User: One acidic residue stands out on this target, a glutamate at the end of a helix, where much of the nanobody's CDR2 gathers. The target is the sensor histidine kinase NatK-like C-terminal domain-containing protein from Oscillospiraceae. What holds the starting nanobody there?
Target sequence: MSGNNIIDAVINCKAAEAETLSIPFQYSVELPHPIEIDQVDICAILSNQIDNAFEASQQLSDTTKRNVSVKIWVKNDSTLFFRVENYVDADPLISNPNLQTTKADSQELHGLGLQNIADTAKKYGGALRSSYQDHYFVSTAFVCLNPF
Starting nanobody sequence: EVQLVESGGGLVQPGGSLRLSCAASGRPLSDYVMAWFRQAPGQEREFVAGISKKGYVTLYADSVRGRFTNSRDNSKNTLYLQMNSLRAEDTAVYYCAASEDSGLLGIYYERVKAYWGQGTLVTVSS

The two are predicted to dock like this:
């Protein structure tokens, strides 16, 4: 089974969770071909990105602002991208410029989720990038697909 | 069991807007994951948009993302598709579909039993 099956399984699981948590959640997957990447590594990237977005959304005081979106695509048949966006009240990069966790001193969620994403992407020559734009925190992970 | 009737189709110029409705009867719409599909003449039916039972989860075909909005009003037993910035390639018969499955990917891949409406024609004339 290709990475498409595990990506679908993760999306289904997180969509059910979003429905239970009452978090608006939309997604798209644009995979032109089956992809070859370790299924555990897909979970380590995508599940952790989405879990972080759900945690942040649950901490919003105005629940009507909750909004999470996921886009997964391949660029140039060589690079797989995972982008997860969530609404935030303020730029988390201002309060935590070295954002390896969503909460400084948070003992409930330490930097392990973000570090796991970054470490897993690095195994495939990729990285994790974070940015903020107009009340949205954007987490983008990418991995290189073309092995020998 | 559930009966679905689409309405709101018609002729519109490129760049225009239409709002489709899908009225359900026989069963509450809240029991179903809902989707819109479309079929142009000579083409296979394709997925357009899906929405979860409570409405929190949505999935859009890439060709319509940002232009179409799928929504539901369970109190009115009605599914809606707001179509903006219409293009000639949006011309098709639009169908609503309902599934008892708990997720959107089953109806997206057409891997689950679904109940279908009779369709409403949308023509985008250049």
């Amino acid at each position: 089974m290709s990475g498409n099956n595990i990506i679908d399984a993760v999306i289904n699981c997180k969509a059910a969770e979003a429905e239970t948590l009452s978090i608006p959640f939309q997604y798209s997957v644009e995979l032109p071909h089956p992809i070859e990447i370790d299924q555990v590594d897909i979970c380590a990237i995508l599940s952790n990105q989405i879990d972080n977005a759900f945690e942040a959304s649950q901490q919003l005081s105005d629940t009507t602002k909750r909004n999470v979106s996921v886009k997964i695509w391949v660029k140039n048949d060589s690079t797989l991208f995972f982008r997860v966006e969530n609404y935030v009240d303020a730029d988390p990069l201002i309060s935590n410029p070295n954002l390896q966790t969503t909460k400084a001193d948070s003992q409930e969620l330490h930097g392990l989720g973000l570090q796991n994403i970054a470490d897993t992407a690095k195994k495939y020559g990729g990285a994790l990038r974070s940015s903020y734009q107009d009340h949205y925190f954007v987490s983008t992970a990418f991995v290189c697909l073309n092995p020998f | 069991e559930v009966q679905l009737v689409e309405s709101g189709g018609g002729l519109v110029q490129p760049g225009g807007s239409l709002r489709l409705s899908c009225a359900a009867s026989g069963r509450p719409l809240s029991d179903y994951v809902m989707a819109w599909f479309r079929q142009a003449p000579g083409q296979e039916r394709e997925f357009v948009a899906g929405i979860s039972k409570k409405g929190y989860v949505t999935l859009y075909a890439d060709s319509v993302r940002g232009r179409f909005t799928n929504s539901r009003d369970n109190s009115k037993n009605t599914l809606y598709l707001q179509m903006n910035s219409l293009r000639a390639e949006d011309t098709a018969v639009y169908y609503c579909a309902a599934s008892e499955d708990s997720g959107l990917l089953g109806i997206y891949y057409e891997r689950v039993k679904a109940y279908w409406g009779q369709g409403t024609l949308v023509t985008v004339s250049s």

Model: That residue is target Glu19. Everything here, structures and outcomes alike, is computed, not measured. Numbers simply count along each chain shown, not by an antibody scheme.

In the starting model, binder Ser52 hydrogen-bonds to Glu19, as do the backbones of Lys53, Lys54 and Tyr56. Tyr56 also covers target Ser22, Ile23 and Pro24. Next to it, the CDR2 backbone pairs with the target strand at Phe25 and Tyr27, while Val57 sits against Ala15, Phe25 and Tyr27, and Leu59 against Tyr27. In the framework, Arg65 forms a salt bridge with Glu30, but Asp62 lies near that same acid, an unfavorable pairing of like charges. From CDR3, Leu105 rests on Asp8, Asn12 and Tyr27, and Tyr109 hydrogen-bonds to Asp8. This design is the first baseline.

User: What does Leu105→Ser in CDR3 do?

Model: It scores about level with the baseline, which stays. Leu105 rests on target Asp8, Asn12 and Tyr27; Ser105 gives up that packing for a hydrogen bond to Asn12. Asp62 also gains a salt bridge with target Lys71, while Lys53 loses its backbone bond to Glu19. A plausible reading is that the polar gains offset the lost greasy contact.

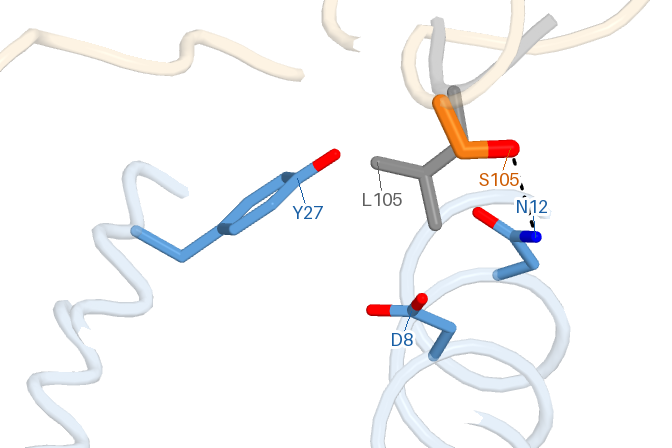
Leu105→Ser beside target Asp8, Asn12 and Tyr27, with the old side chain gray, the new one orange and the target blue. These views use one predicted model apiece and draw its polar contacts as dashes; the text goes by what most predictions agree on, which may be fewer bonds.

User: And the CDR2 variant with Lys54→Tyr, Tyr56→Asn and Leu59→Arg?

Model: It is predicted to bind far more weakly, so the baseline is unchanged. Lys54 and Tyr56 both lie against Glu19, and Leu59 rests on Tyr27. The model offers no reliable placement for the variant, so its new contacts can't be read. One possible factor is the arginine, which puts a charge where a greasy side chain had met an aromatic ring, but three substitutions arrive together and none can be singled out.

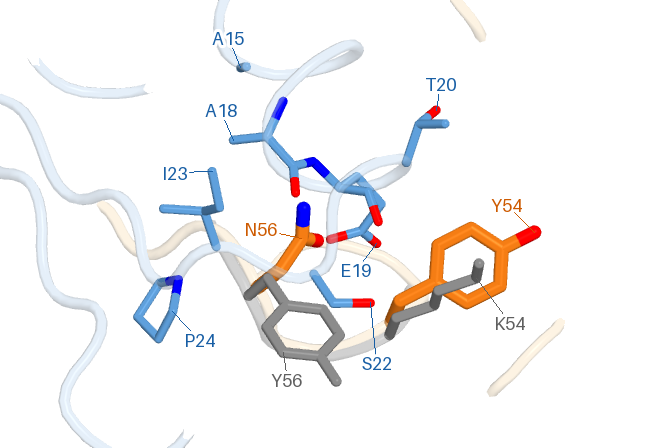
Lys54→Tyr and Tyr56→Asn, laid onto the earlier design's pose, near target Ala15, Ala18, Glu19, Thr20, Ser22, Ile23 and Pro24.

User: How does Leu104→Thr in CDR3 fare?

Model: Predicted affinity is essentially the same, and the baseline stays. Leu104 only grazes target Tyr27, and Thr104 has no lasting contact with the target. Neighboring Leu105 loses its packing on Asn12. Since position 104 contributes so little to begin with, a small effect is unsurprising.

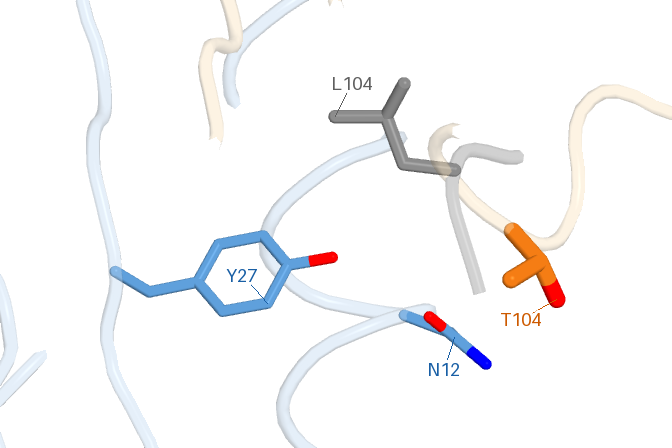
Leu104→Thr, with target Asn12 and Tyr27 drawn.

User: What about Lys54→Leu in CDR2, on its own?

Model: The modelled interaction gets much weaker, and lysine is kept. Lys54 lies against Glu19 and bonds to it through its backbone; the leucine variant has no dependable pose. As a single substitution, this does isolate position 54. The likely reason is charge: leucine is about as greasy as lysine's stem but lacks the positive end that suits an acidic neighbor.

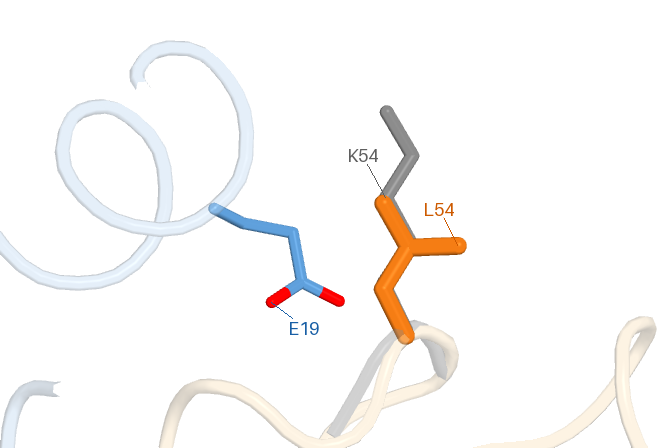
Lys54→Leu, laid onto the earlier design's pose, beside target Glu19.

User: Next in CDR2, what happens with Gly55→Arg plus Tyr56→Met?

Model: This variant scores far below the baseline, which is retained. Gly55 has only a slight contact with Glu19, whereas Tyr56 covers Glu19, Ser22, Ile23 and Pro24. No trustworthy binding pose emerges. An arginine might be expected to like Glu19, so charge doesn't explain the result; its bulk in place of glycine may be the problem, though the pair leaves that open.

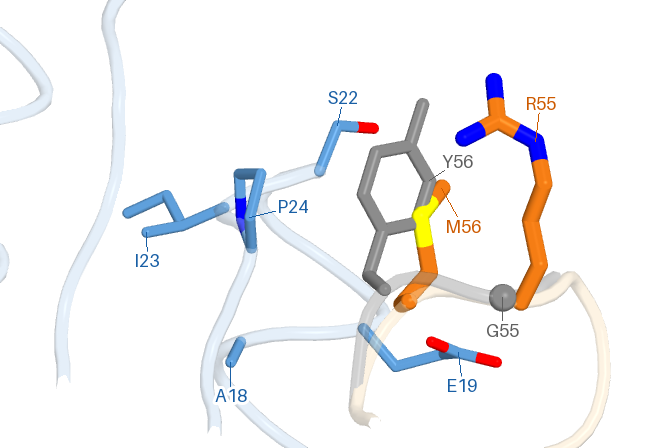
Gly55→Arg and Tyr56→Met, laid onto the earlier design's pose, near target Ala18, Glu19, Ser22, Ile23 and Pro24.

User: Consider Ser52→Gly in CDR2 with Leu104→Pro and Leu105→Tyr in CDR3.

Model: Together they are predicted to destabilize the complex severely, and none is carried forward. Ser52 hydrogen-bonds to Glu19, and glycine has no side chain to do so. Leu105 packs on Asp8, Asn12 and Tyr27, while Leu104 sits at the edge of the contact. The variant's pose is too uncertain to say what replaces these. Proline's rigidity could also disturb the loop, but the substitutions aren't separated.

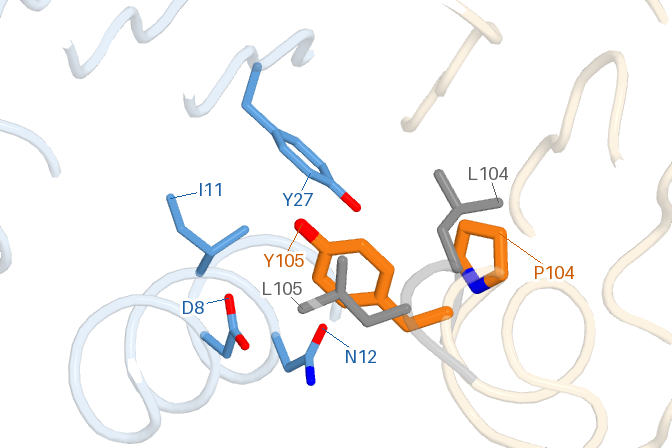
Leu104→Pro and Leu105→Tyr near target Asp8, Ile11, Asn12 and Tyr27.

User: And Gly55→Asn with Thr58→Ser, both in CDR2?

Model: Predicted affinity is much lower, leaving the baseline as it was. Thr58 pairs with target Phe25 and Tyr27 through its backbone, which serine could in principle do too. Gly55 merely brushes Glu19. The model doesn't settle on a pose, and the earlier contacts don't explain so large a drop. A side chain added at glycine is one suspect, no more.

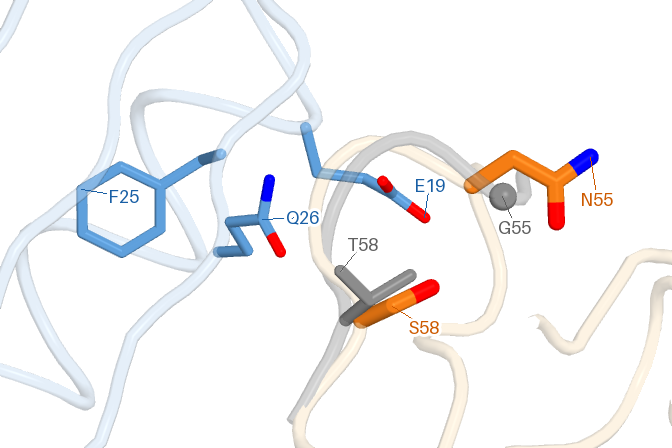
Gly55→Asn and Thr58→Ser, laid onto the earlier design's pose, near target Glu19, Phe25 and Gln26.

User: What does Tyr56→Trp do alone?

Model: It makes next to no difference to predicted binding, so tyrosine stays in the baseline. Trp56 keeps every listed contact: packing on Glu19, Ser22, Ile23 and Pro24, and the backbone bonds to Glu19 and Phe25. One large, flat aromatic ring appears able to stand in for another here.

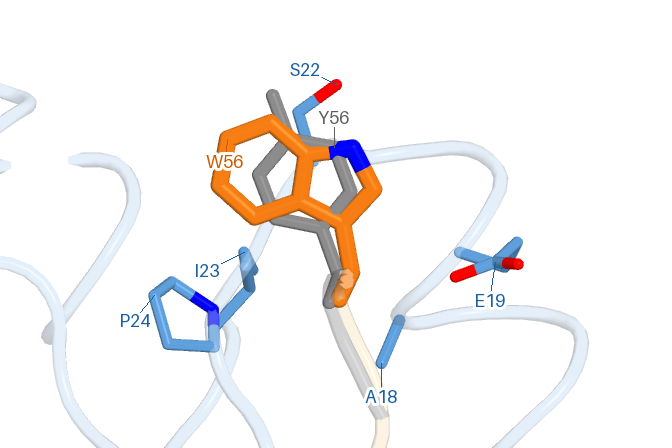
Tyr56→Trp against target Ala18, Glu19, Ser22, Ile23 and Pro24.

User: How about Tyr56→Leu combined with Leu104→Tyr?

Model: The complex is predicted to be far less stable, and the baseline holds. Tyr56 covers the Glu19 to Pro24 stretch, and Leu104 just touches Tyr27. With no settled pose, the variant's contacts are unknown. The bulky ring at 104 may crowd the loop, but the pair doesn't show which substitution matters.

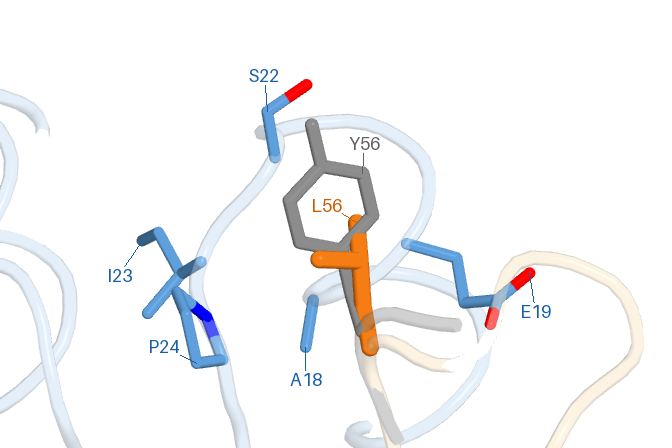
Tyr56→Leu near target Ala18, Glu19, Ser22, Ile23 and Pro24.

User: What is the effect of Tyr109→Arg in CDR3?

Model: It is predicted to bind more tightly, and Arg109 enters the baseline. Tyr109 hydrogen-bonds to target Asp8; Arg109 forms a salt bridge with it instead. Leu105 also picks up packing on Ile11. Opposite charges are the likely reason, and because this is a single substitution, the gain belongs to it.

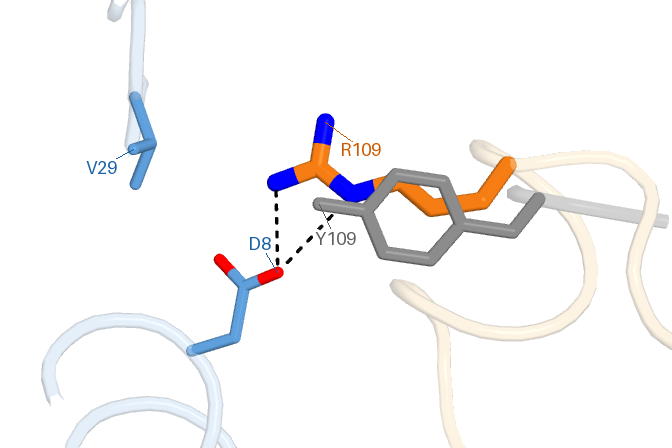
Tyr109→Arg near target Asp8 and Val29.

User: With Arg109 in place, what do Tyr56→Met, Val57→Thr and Leu105→Pro do?

Model: The variant is predicted to bind far more weakly, and all three are dropped. Val57 packs on Ala15, Phe25 and Tyr27, and Leu105 on Asp8, Ile11, Asn12 and Tyr27. The model gives no clear pose for the replacements. Threonine brings polarity into a greasy contact, which may hurt, but no single substitution can be blamed.

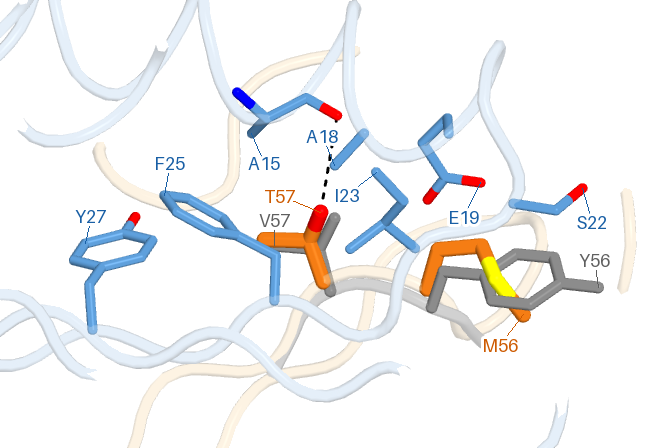
Tyr56→Met and Val57→Thr near target Ala15, Ala18, Glu19, Ser22, Ile23, Phe25 and Tyr27.

User: And Tyr56→Val and Thr58→Val in CDR2 with Gly103→Ser in CDR3?

Model: This variant scores above the baseline, so all three are carried forward. Val56 keeps its packing on Glu19 and Ser22 and its backbone pairing with Phe25, but loses Ile23, Pro24 and the backbone bond to Glu19. Val58 pairs through its backbone with Tyr27 as well as Phe25. Ser103, where glycine had no steady contact, hydrogen-bonds to Asn12. Elsewhere, Asp62 gains a salt bridge with Lys71 and Arg65 a bond to Ser28, while Lys53 loses its bond to Glu19 and Leu105 its packing on Asn12. The new polar contacts may outweigh the losses, but the credit is shared.

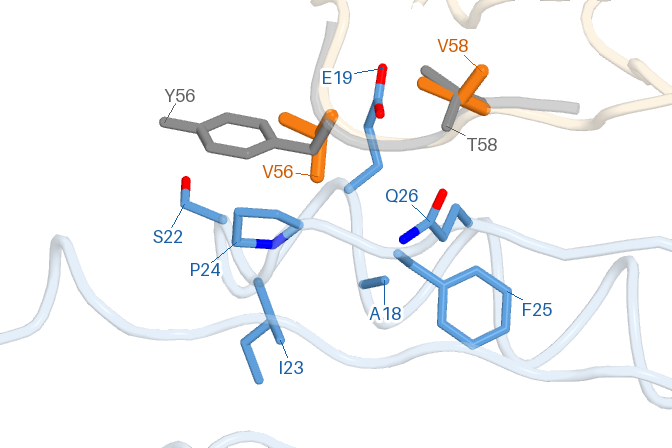
Tyr56→Val and Thr58→Val near target Ala18, Glu19, Ser22, Ile23, Pro24, Phe25 and Gln26.

User: From that baseline, what about Ser52→His, Val58→Trp and Arg109→Asn?

Model: The modelled interaction becomes much weaker, and the baseline keeps its residues. Ser52 bonds to Glu19, Val58 pairs with the strand, and Arg109 holds Asp8 by a salt bridge. No convincing pose is found for the variant. Asparagine carries no charge to pair with Asp8, a probable part of the loss, though the other two changes may contribute.

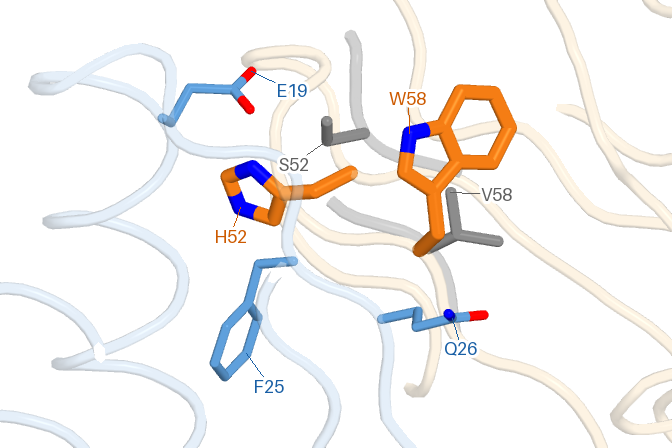
Ser52→His and Val58→Trp, laid onto the earlier design's pose, near target Glu19, Phe25 and Gln26.

User: Val57→Leu with Leu59→Arg?

Model: Predicted affinity falls a long way, and neither is kept. Val57 fits against Ala15, Phe25 and Tyr27, and Leu59 packs on Tyr27. Without a reliable pose, the replacements can't be placed. Arginine's charge is again a poor match for that greasy contact, but leucine's extra size at 57 could matter too.

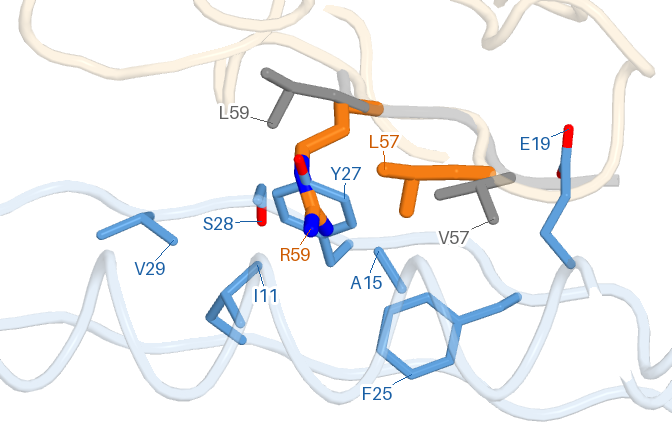
Val57→Leu and Leu59→Arg, laid onto the earlier design's pose, near target Ile11, Ala15, Glu19, Phe25, Tyr27, Ser28 and Val29.

User: Val58→Ile together with Arg109→Thr?

Model: It scores far below the baseline, which stands. Here the pose can be read: Ile58 keeps the backbone pairing with Phe25 and Tyr27, while Thr109 has no steady contact in place of the salt bridge with Asp8. Leu105 also loses Ile11 and Tyr27. The lost charge pair is the likelier cause, although the two substitutions aren't tested apart.

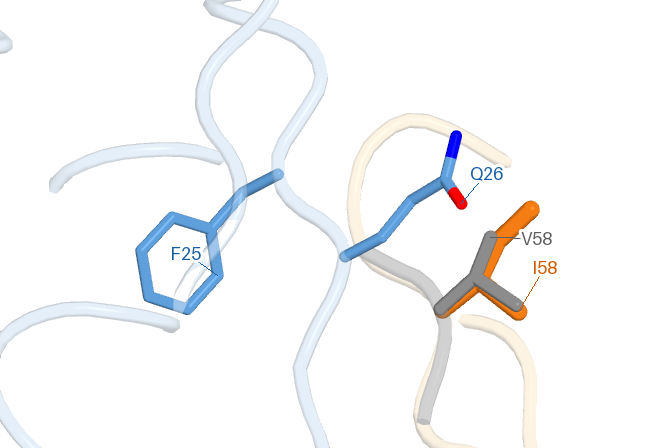
Val58→Ile near target Phe25 and Gln26.

User: What of Val58→Trp, Ser103→Gly and Leu105→Val?

Model: The complex is predicted to be much less stable, so the baseline remains. Ser103 bonds to Asn12, and Leu105 packs on Asp8, Ile11 and Tyr27. The variant's pose is unresolved. Tryptophan is far bulkier than valine and may not fit beside the strand, but glycine and the shorter valine could also cost something.

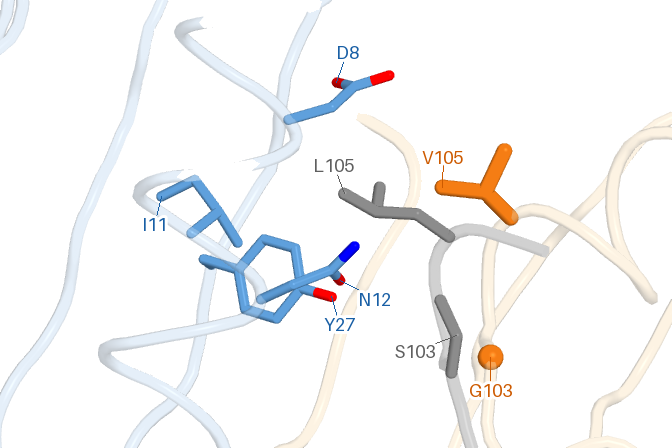
Ser103→Gly and Leu105→Val, laid onto the earlier design's pose, near target Asp8, Ile11, Asn12 and Tyr27.

User: And Val33→Thr in CDR1 with Ala114→Leu in CDR3?

Model: The pair is predicted to stabilize the complex, and both join the baseline. Neither position has a steady contact with the target before or after, so the contacts don't explain the gain. An indirect effect within the nanobody is possible, but unproven.

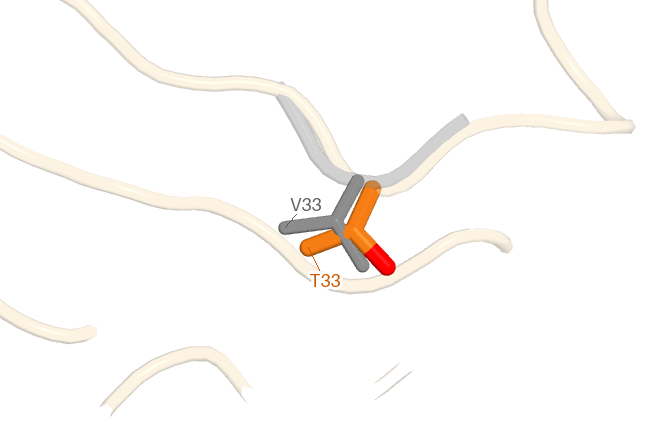
Val33→Thr in the binder, with no target residue close enough to draw.

User: Which design is the overall best, and how does it compare with the start?

Model: It is this latest baseline, carrying Val33→Thr, Tyr56→Val, Thr58→Val, Gly103→Ser, Tyr109→Arg and Ala114→Leu. It scores far above the start, with a confidently modelled interface, though whether it really binds is unknown.
Final nanobody sequence: EVQLVESGGGLVQPGGSLRLSCAASGRPLSDYTMAWFRQAPGQEREFVAGISKKGVVVLYADSVRGRFTNSRDNSKNTLYLQMNSLRAEDTAVYYCAASEDSSLLGIYRERVKLYWGQGTLVTVSS

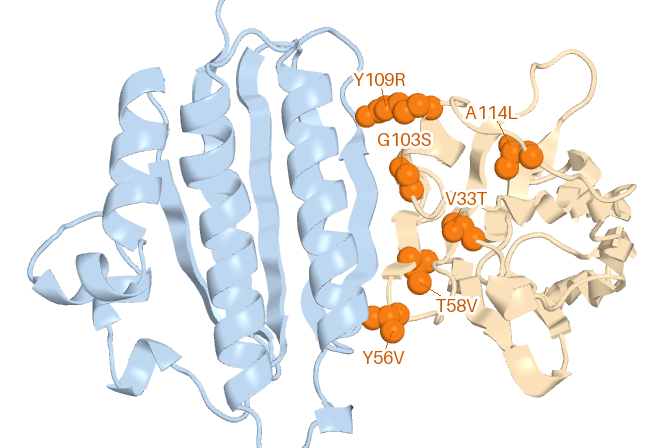
The whole final complex, target pale blue and binder pale orange, with the side chains that differ from the start as orange spheres.

User: What, then, does this target want from a binder?

Model: The predictions favor a CDR2 strand that pairs with target Phe25 and Tyr27 and stays close to Glu19. Position 54 wants lysine: leucine alone is costly. Ser52 supplies a hydrogen bond to Glu19, and variants replacing it fare badly, always in company. Gly55 is best left small, with the same doubt.

Position 56 is subtler. Tyrosine and tryptophan are interchangeable, and valine works within an improving trio, so an aromatic ring isn't essential; asparagine, methionine and leucine appear only in failing combinations. Valine suits 57 and 58, and leucine suits 59, where arginine features in two failures.

In CDR3, the clearest lesson is a positive charge at 109 facing Asp8. Leu105 offers greasy packing, yet serine alone is tolerated in the starting design; tyrosine, proline and valine there occur only in failing groups. Ser103 may help through Asn12. In the framework, Arg65 reaches Ser28, Ser69 and the backbone of Val70 in the final model, and Asp62's salt bridge with Lys71 may ease its closeness to Glu30.

What the predictions advise against is removing the charge at 54 or 109, placing a charge at 59, or putting bulk at 55. The last two remain tentative, because those substitutions were never tried alone.